User: The target is the cysteine-rich small domain-containing protein from a Spirochaetota bacterium.

Target sequence: MVKEEILKYFLTQLDFANRHFGFRDCPYYPCHKFPEGQEWLNCVFCYCPFYPCNGKLGPGKWIIGGRGKKVFDCSNCNFIHRDEIVREIFRLLYEGKSFKQISKMLKKEFRREKR

Starting minibinder: QNFDKEQMALLNQAFAYAILQFIDQNPSVSLDELTRAIRRLFRKMRRLRKRMRDSDEPLTLDEMIRALAQ

Structure prediction before any mutation:
């Protein structure tokens, strides 16, 4: 009850705040194409918590970086920059889900469900 | 090297947990306060990332969360 009320309040605040988490003062902004239906990037998870996801949640490929190290290149991915994805991650974390569980749930609900 | 990739993954997760910890401690936070707090945590996370790259000392998830909370 009290926990559920706190979660509701937080998600409401996050919904209003999401449109303002485009860090436009970042020198690299916008570092990706805007998600469909969004004219900004949500930068809360600029460092993706699922990295490297091996293409599970969005486009990406292993390449050899400039220093000869293997790098997962997901520069064409904007999945983590969608407001609805950021909101869902926080909801599931607050419910006690692990990042492994969250990535599976996001893939099922948002990556391939409508295609 | 390999342990950099593992440490970056943990740091990405630590950032999310630090945001949740802030919210648990500040359940009535205003929109402006939440935005400023997340931006402050983002700056701390970027500095920690640089420090971890310059040092070969691995951190645990809890150590990262504590470092972000300071």
């Amino acid at each position: 009850m009290v926990k559920e009320e706190i979660l509701k309040y937080f998600l409401t605040q996050l919904d209003f705040a999401n449109r303002h988490f485009g860090f436009r003062d970042c020198p690299y902004y916008p570092c990706h194409k805007f998600p469909e239906g969004q004219e900004w990037l949500n930068c809360v998870f600029c460092y993706c918590p699922f990295y490297p996801c091996n293409g599970k949640l969005g486009p990406g490929k292993w390449i050899i970086g400039g220093r000869g190290k293997k790098v997962f290149d997901c520069s064409n991915c904007n999945f983590i920059h969608r407001d609805e994805i950021v909101r869902e991650i926080f909801r599931l974390l607050y419910e006690g889900k692990s990042f492994k569980q969250i990535s599976k749930m996001l893939k099922k609900e948002f990556r391939r469900e409508k295609r | 090297q390999n342990f950099d990739k593992e440490q970056m993954a943990l740091l990405n997760q630590a950032f999310a947990y630090a945001i949740l910890q802030f919210i648990d401690q500040n359940p009535s936070v205003s929109l402006d306060e939440l935005t400023r707090a997340i931006r402050r945590l983002f700056r701390k996370m970027r500095r920690l990332r640089k420090r971890m790259r310059d040092s070969d000392e691995p951190l645990t998830l809890d150590e990262m969360i504590r470092a972000l909370a300071q």

Reply: Every structure and binding effect described here comes from computation rather than experiment.

User: Would serine in place of the binder's Asn12 likely compromise its hold on the target?

Reply: Unlikely; the hold is predicted to tighten. In the first helix, Asn12 rests against the target's Tyr47. Serine hydrogen-bonds to that residue's backbone and touches target Pro49, while binder Leu34 gains contact with target Gln13. A small hydroxyl side chain probably lets the helix sit close enough to reach the backbone. This mutant becomes the reference.

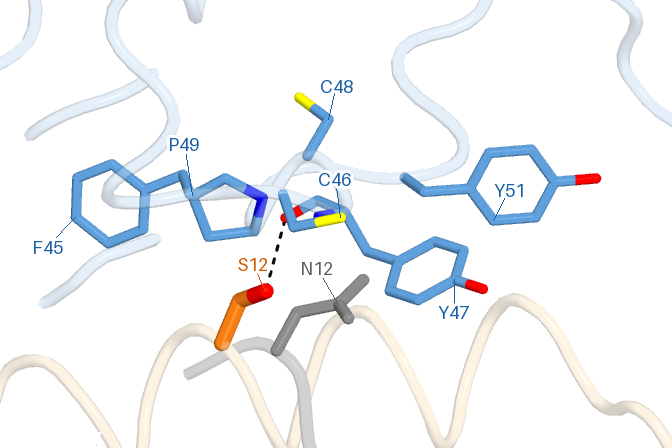
Serine (orange) in place of Asn12 (gray), with target residues including Tyr47 and Pro49 in blue. Only one of the repeated predictions is pictured each time, with dashes for its possible hydrogen bonds; the text follows the consensus of the predictions, so the two can differ.

User: Give a verdict on valine in place of the binder's Gln13: tighter, looser, or the same predicted binding?

Reply: Much looser, by prediction. This first-helix glutamine hydrogen-bonds to the backbone of target Pro49 and lies against Pro49 and Phe99. Valine is shorter and has no polar group to make that bond. The mutant finds no reliable placement on the target, so its contacts cannot be described.

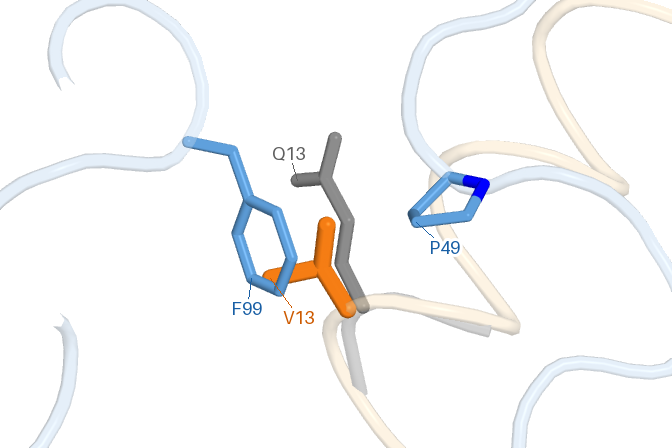
Valine in place of Gln13, laid onto the reference pose beside target Pro49 and Phe99.

User: Any binding penalty from aspartate in place of the binder's Phe3?

Reply: None predicted, and no bonus either. Neither side chain keeps steady contact with the target from this loop position, which probably explains the tolerance. A backbone hydrogen bond appears between binder Leu31 and target Tyr9, but the reference stays as it is.

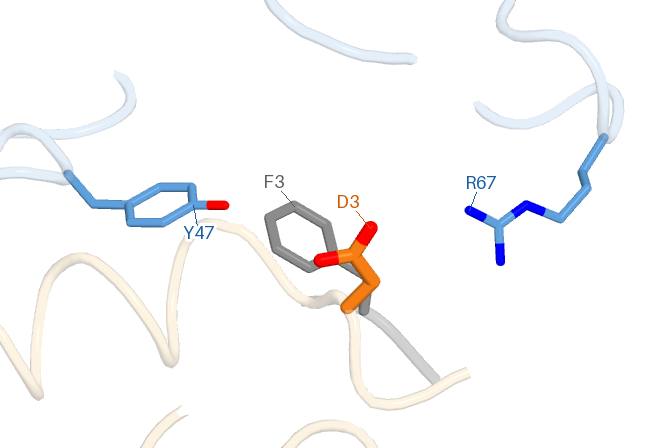
Aspartate in place of Phe3, with target Tyr47 and Arg67.

User: Assess whether the mutant with arginine in place of Ser28 is expected to gain or lose affinity.

Reply: It is predicted to gain affinity. Ser28, in the loop after the binder's first helix, has no lasting target contact, whereas arginine reaches the target's Met1. Nearby, binder Asp24 now touches and hydrogen-bonds to target Tyr94, and the backbone of binder Val29 bonds to target Tyr9. The benefit may come from this whole stretch settling into place. This mutant, carrying Ser12 and Arg28, becomes the reference.

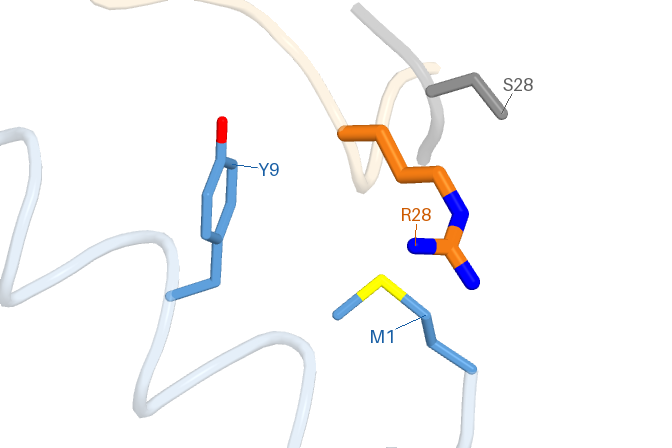
Arginine in place of Ser28, with target Met1 and Tyr9.

User: Should I prioritize methionine in place of Val29 when choosing which binders to make?

Reply: No, deprioritize it; predicted binding falls. The backbone of this loop valine hydrogen-bonds to target Tyr9 and Gln13. With methionine those bonds vanish and the binder shifts. Its second helix picks up contacts with target Tyr9 and Phe10, but Asp24 leaves target Tyr94 and Pro27 leaves target Ile6. Valine's branched side chain may help shape the loop for bonding.

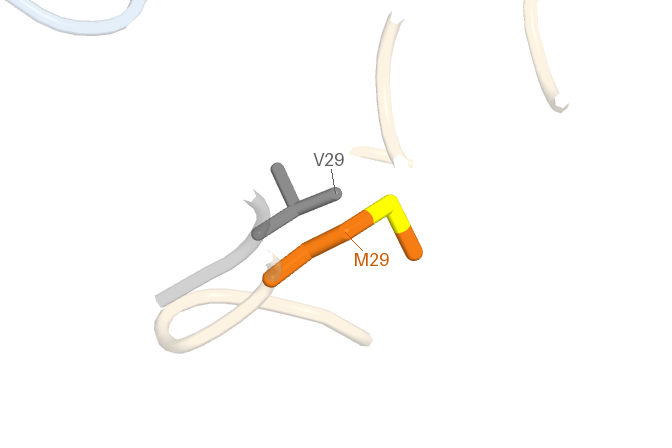
Methionine in place of Val29, with the old binder laid onto the new pose and no target residue close enough to draw.

User: Would valine in place of Thr35 likely weaken the binder's hold?

Reply: Unlikely; the hold is expected to stay the same. From the second helix, threonine only grazes target Ala17 and Phe21. The similarly shaped but nonpolar valine sits against both, and against His20 too. The added contact brings no predicted advantage, so Thr35 stays.

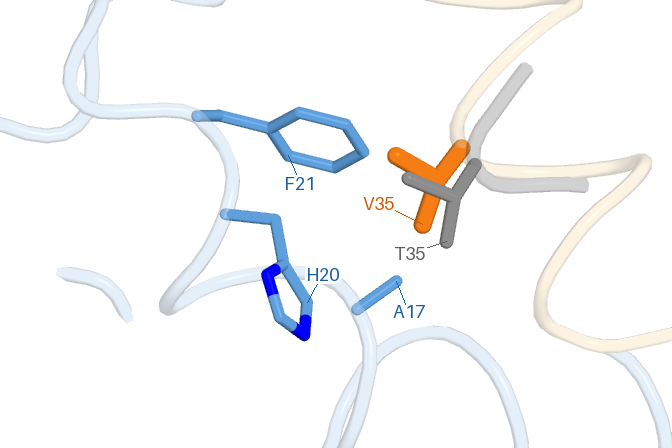
Valine in place of Thr35, with target Ala17, His20 and Phe21.

User: What is the verdict on leucine in place of the binder's Phe42: tighter, looser, or the same?

Reply: Looser, in the prediction. This second-helix ring lies against target Phe23 and Cys46, and leucine keeps only Phe23. Binder Arg49 also loses its hydrogen bond to target Tyr47. The broad aromatic ring seems to span a patch that leucine cannot cover.

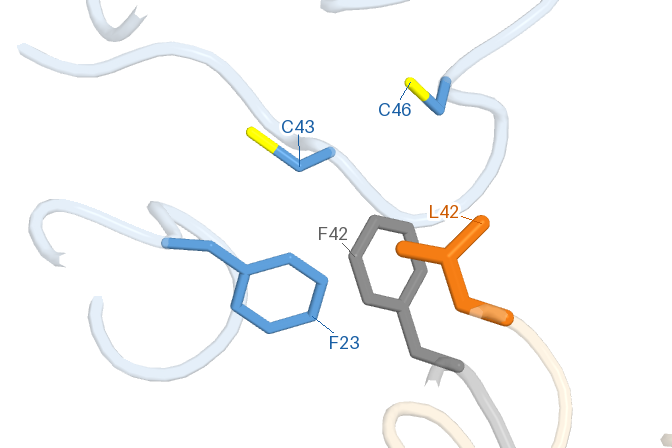
Leucine in place of Phe42, with target Phe23, Cys43 and Cys46.

User: Is there a binding penalty for histidine in place of the binder's Lys5?

Reply: Neither a penalty nor a bonus is expected. Both residues lean on target Tyr51 and Val71 from early in the first helix, and binder Phe3 gains a contact with target Tyr47. Histidine's ring apparently serves as well as lysine's hydrocarbon stem. The reference keeps lysine.

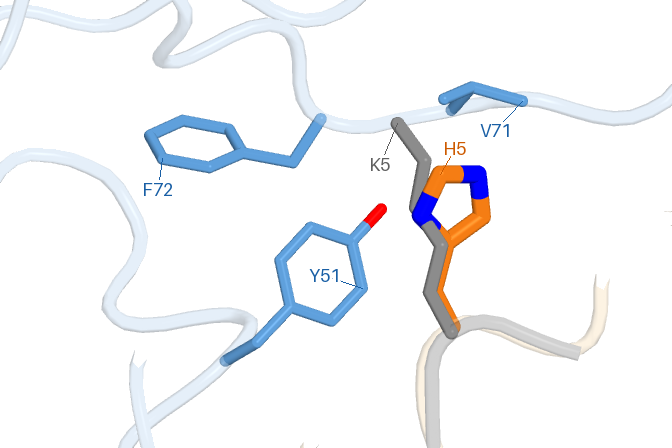
Histidine in place of Lys5, with target Tyr51, Val71 and Phe72.

User: Is the mutant with asparagine in place of Ala9 expected to gain or lose affinity?

Reply: Likely neither; predicted affinity holds. Alanine, in the first helix, touches target Pro49. Asparagine keeps that contact and adds a hydrogen bond to the backbone of target Tyr51, while binder Gln13 stops resting on Pro49. The new bond may do little more than replace one to water. Ala9 stays.

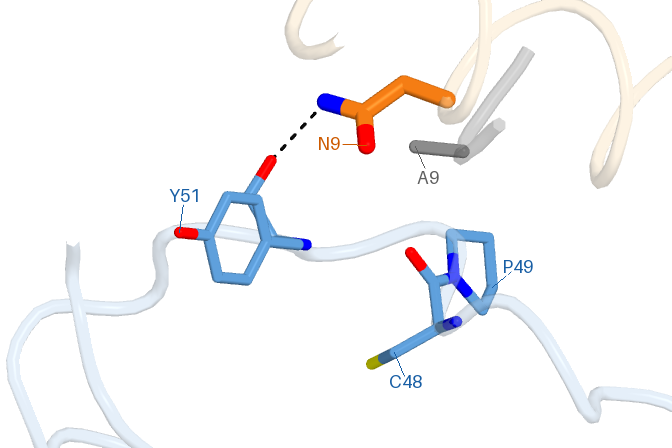
Asparagine in place of Ala9, with target Cys48, Pro49 and Tyr51.

User: Should I prioritize binders with threonine in place of Ser12?

Reply: No; binding is predicted to fall. Threonine preserves serine's hydrogen bond to the backbone of target Tyr47 and its contacts with Tyr47 and Pro49, and it also meets Phe45. No lost contact explains the drop, but the extra methyl group may crowd a close fit. That would agree with serine also outdoing the larger asparagine.

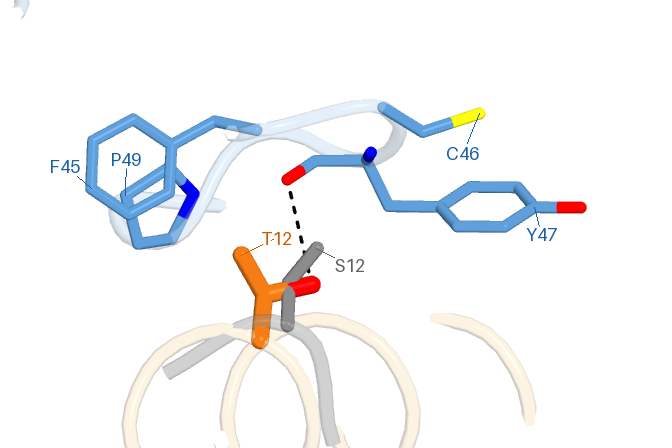
Threonine in place of Ser12, with target Phe45, Cys46, Tyr47 and Pro49.

User: Would tryptophan in place of Ile19 likely compromise the binder's hold?

Reply: Yes, and the predicted loss is large. This first-helix isoleucine nestles against target Phe10 and Phe90. Tryptophan keeps Phe10 and hydrogen-bonds to target Tyr94, but loses Phe90, and the binder moves. Its Leu20 also leaves Phe90 and its Asp24 leaves Tyr94, despite new contacts elsewhere with target Ile6 and Tyr9. The double ring is probably too bulky for this hydrophobic site.

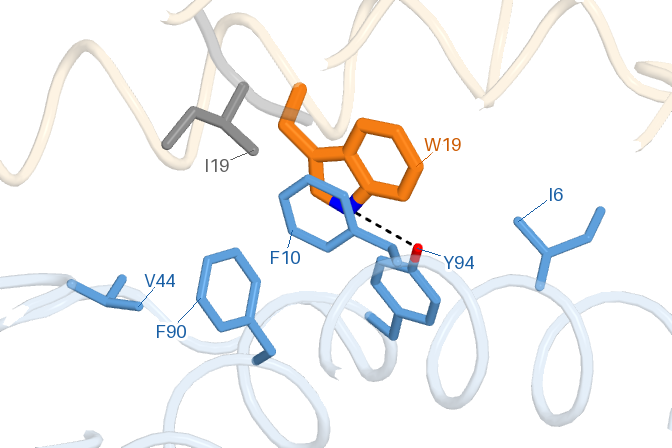
Tryptophan in place of Ile19, with target residues including Phe10, Phe90 and Tyr94.

User: Give a verdict on lysine in place of the binder's Arg39: tighter, looser, or the same?

Reply: The same, as modelled. Arginine hydrogen-bonds from the second helix to the backbone of target His20, while lysine instead lies along target Phe21 and Phe23. Nonpolar contact may offset the lost bond. The reference keeps arginine.

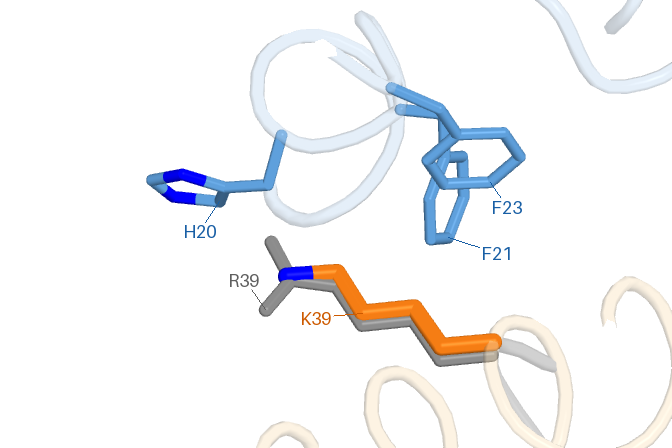
Lysine in place of Arg39, with target His20, Phe21 and Phe23.

User: Any binding penalty from lysine in place of the binder's Arg49?

Reply: None is predicted, nor any gain. Farther along the second helix, either side chain rests on target Tyr47 and hydrogen-bonds to it. Both offer a long stem with a positively charged tip, which seems sufficient here. Arg49 stays.

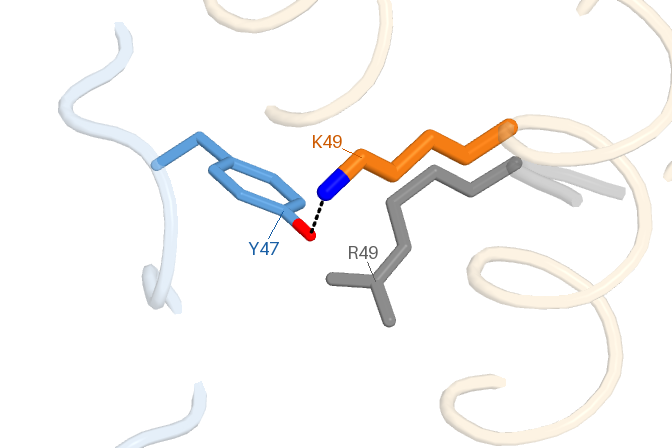
Lysine in place of Arg49, with target Tyr47.

User: Assess whether threonine in place of the binder's Ala9 is likely to raise or reduce predicted affinity.

Reply: Likely neither; computed affinity holds. Threonine keeps alanine's contact with target Pro49 and, like asparagine, bonds to the backbone of target Tyr51. Binder Gln13 keeps its contacts this time, which suggests the extra bond itself is worth little. The substitution is not carried forward.

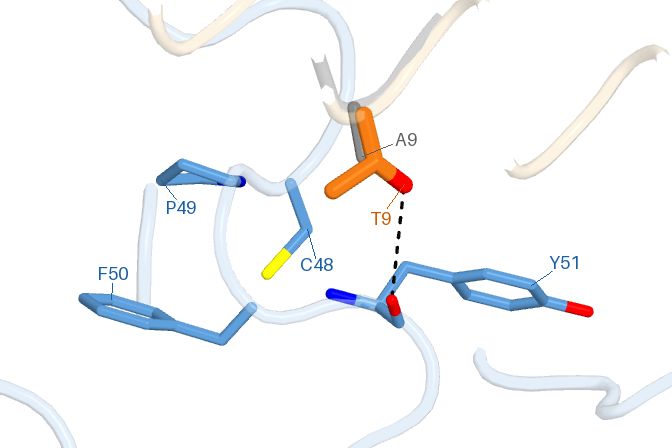
Threonine in place of Ala9, with target Pro49, Tyr51 and their neighbors.

User: Does glutamate in place of Pro27 deserve priority among binders to make?

Reply: No, it lowers predicted binding. This loop proline sits against target Ile6, whereas glutamate only brushes Ile6 and Met1. Binder Asp24 stops resting on target Tyr94, and the backbone of binder Val29 loses its bond to target Tyr9. Proline probably supplies both a nonpolar surface and the stiffness that positions its neighbors.

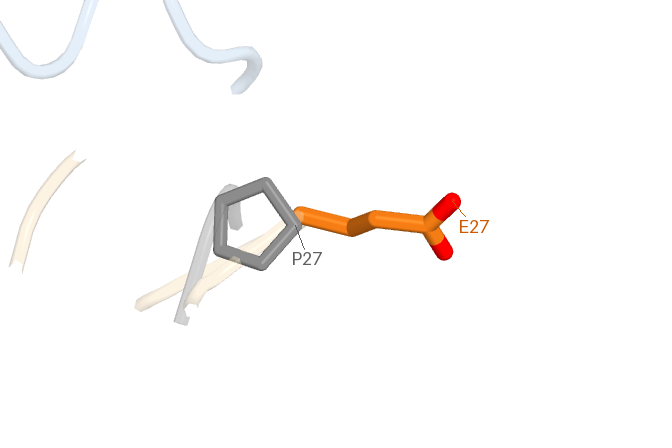
Glutamate in place of Pro27, with the old binder laid onto the new pose and no target residue near enough to show.

User: Would valine in place of Ala16 be likely to loosen the binder's hold?

Reply: Yes, severely, according to the prediction. Alanine's methyl group, midway along the first helix, meets target Phe45 and Phe90. Valine touches both and adds Leu93, so the contacts alone do not explain the loss. The likely cause is a space too tight for a branched side chain, and valine also suits helices less well than alanine.

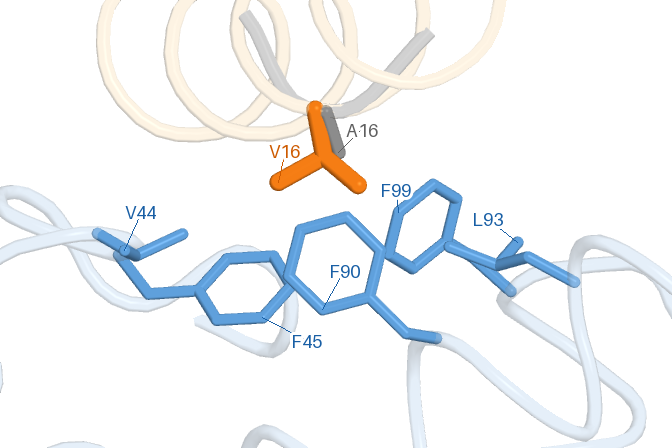
Valine in place of Ala16, with target residues including Phe45, Phe90 and Leu93.

User: Tighter, looser, or the same modelled binding with tyrosine in place of the binder's Arg28?

Reply: Looser, by prediction. Tyrosine touches target Met1 just as arginine does, but binder Leu20 and Asp24 both lose target Tyr94, hydrogen bond included. Reaching Met1 is evidently not enough. Of serine, tyrosine and arginine, only arginine comes with the Asp24 bond, though the contacts do not show why.

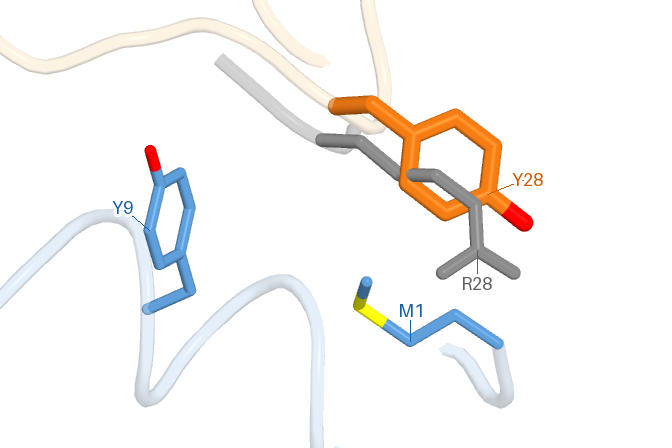
Tyrosine in place of Arg28, with target Met1 and Tyr9.

User: Does glutamine in place of the binder's Ala9 carry a binding penalty?

Reply: No predicted penalty, and no bonus. Glutamine retains the contact with target Pro49 and adds the bond to the backbone of target Tyr51 seen with asparagine and threonine. The position seems to have room for polar side chains without rewarding them, so alanine stays.

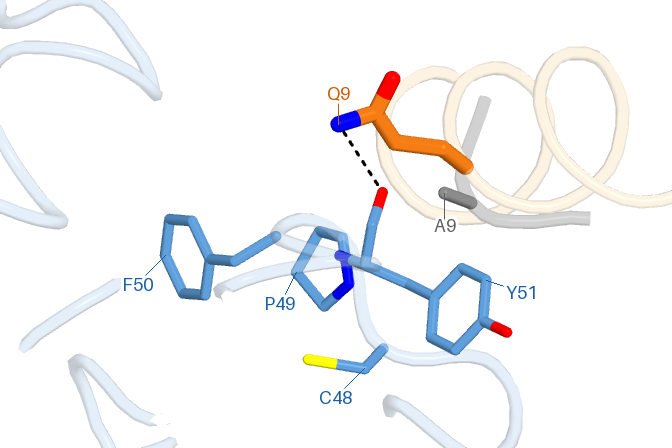
Glutamine in place of Ala9, with target Pro49, Tyr51 and their neighbors.

User: Assess whether the mutant with leucine in place of Gln13 is expected to gain or lose affinity.

Reply: It is predicted to lose a great deal. As with valine, no dependable bound pose emerges. Leucine is closer to glutamine in size and could in principle suit target Pro49 and Phe99, but it cannot hydrogen-bond to the Pro49 backbone. Both results point to the amide as the feature that matters.

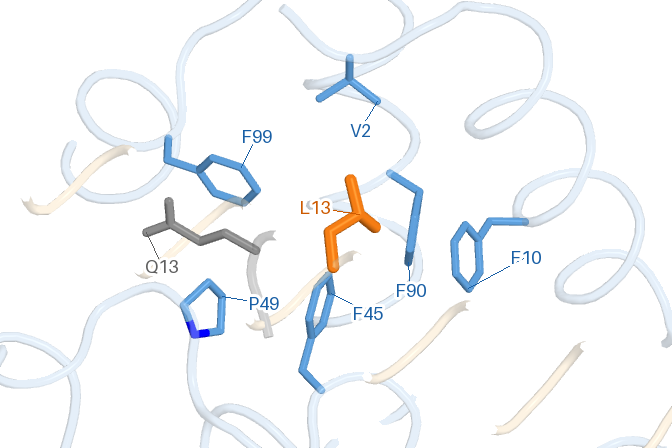
Leucine in place of Gln13, with target residues including Phe45, Pro49 and Phe99.

User: Which design comes out best, and what does this target want from a binder?

Reply: The best is the reference with serine in place of Asn12 and arginine in place of Ser28. It is predicted to bind far better than the starting design, with a confidently modelled interface.

Its sequence is: QNFDKEQMALLSQAFAYAILQFIDQNPRVSLDELTRAIRRLFRKMRRLRKRMRDSDEPLTLDEMIRALAQ

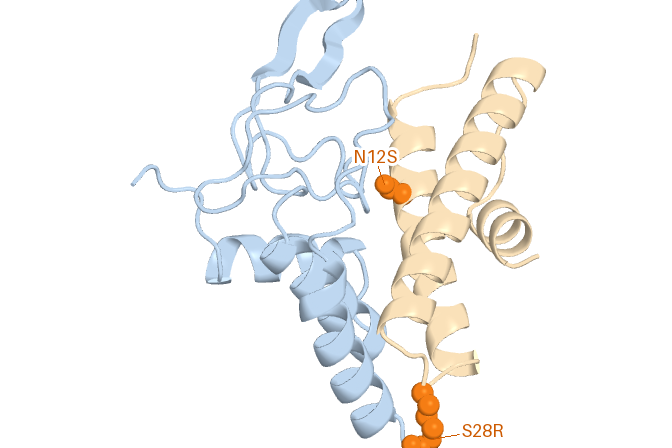
The whole final complex, with the target pale blue, the binder pale orange and the side chains that differ from the start as orange spheres.

The predictions favor a first helix fitted closely to a largely aromatic target surface. The binder's small Ser12 and its Gln13 amide bond to the target backbone at Tyr47 and Pro49. Position 16 wants alanine's small size against target Phe45 and Phe90, and position 19 a moderate hydrophobic side chain such as isoleucine against Phe10 and Phe90. Binder Tyr17 and Leu20 extend this surface around target Leu93, though neither is varied here.

In the loop, the predictions favor Pro27, Arg28 and Val29, which together accompany the bonds from binder Asp24 to target Tyr94 and from the loop backbone to target Tyr9 and Gln13. In the second helix, they favor the ring of Phe42 against target Phe23 and Cys46. Binder positions 3, 5, 9, 35, 39 and 49 tolerate the substitutions tried without a predicted gain.

The changes to avoid are added bulk at binder positions 12, 16 and 19, a nonpolar replacement for Gln13, a smaller side chain at 42, and loop substitutions that pull Asp24 away from target Tyr94.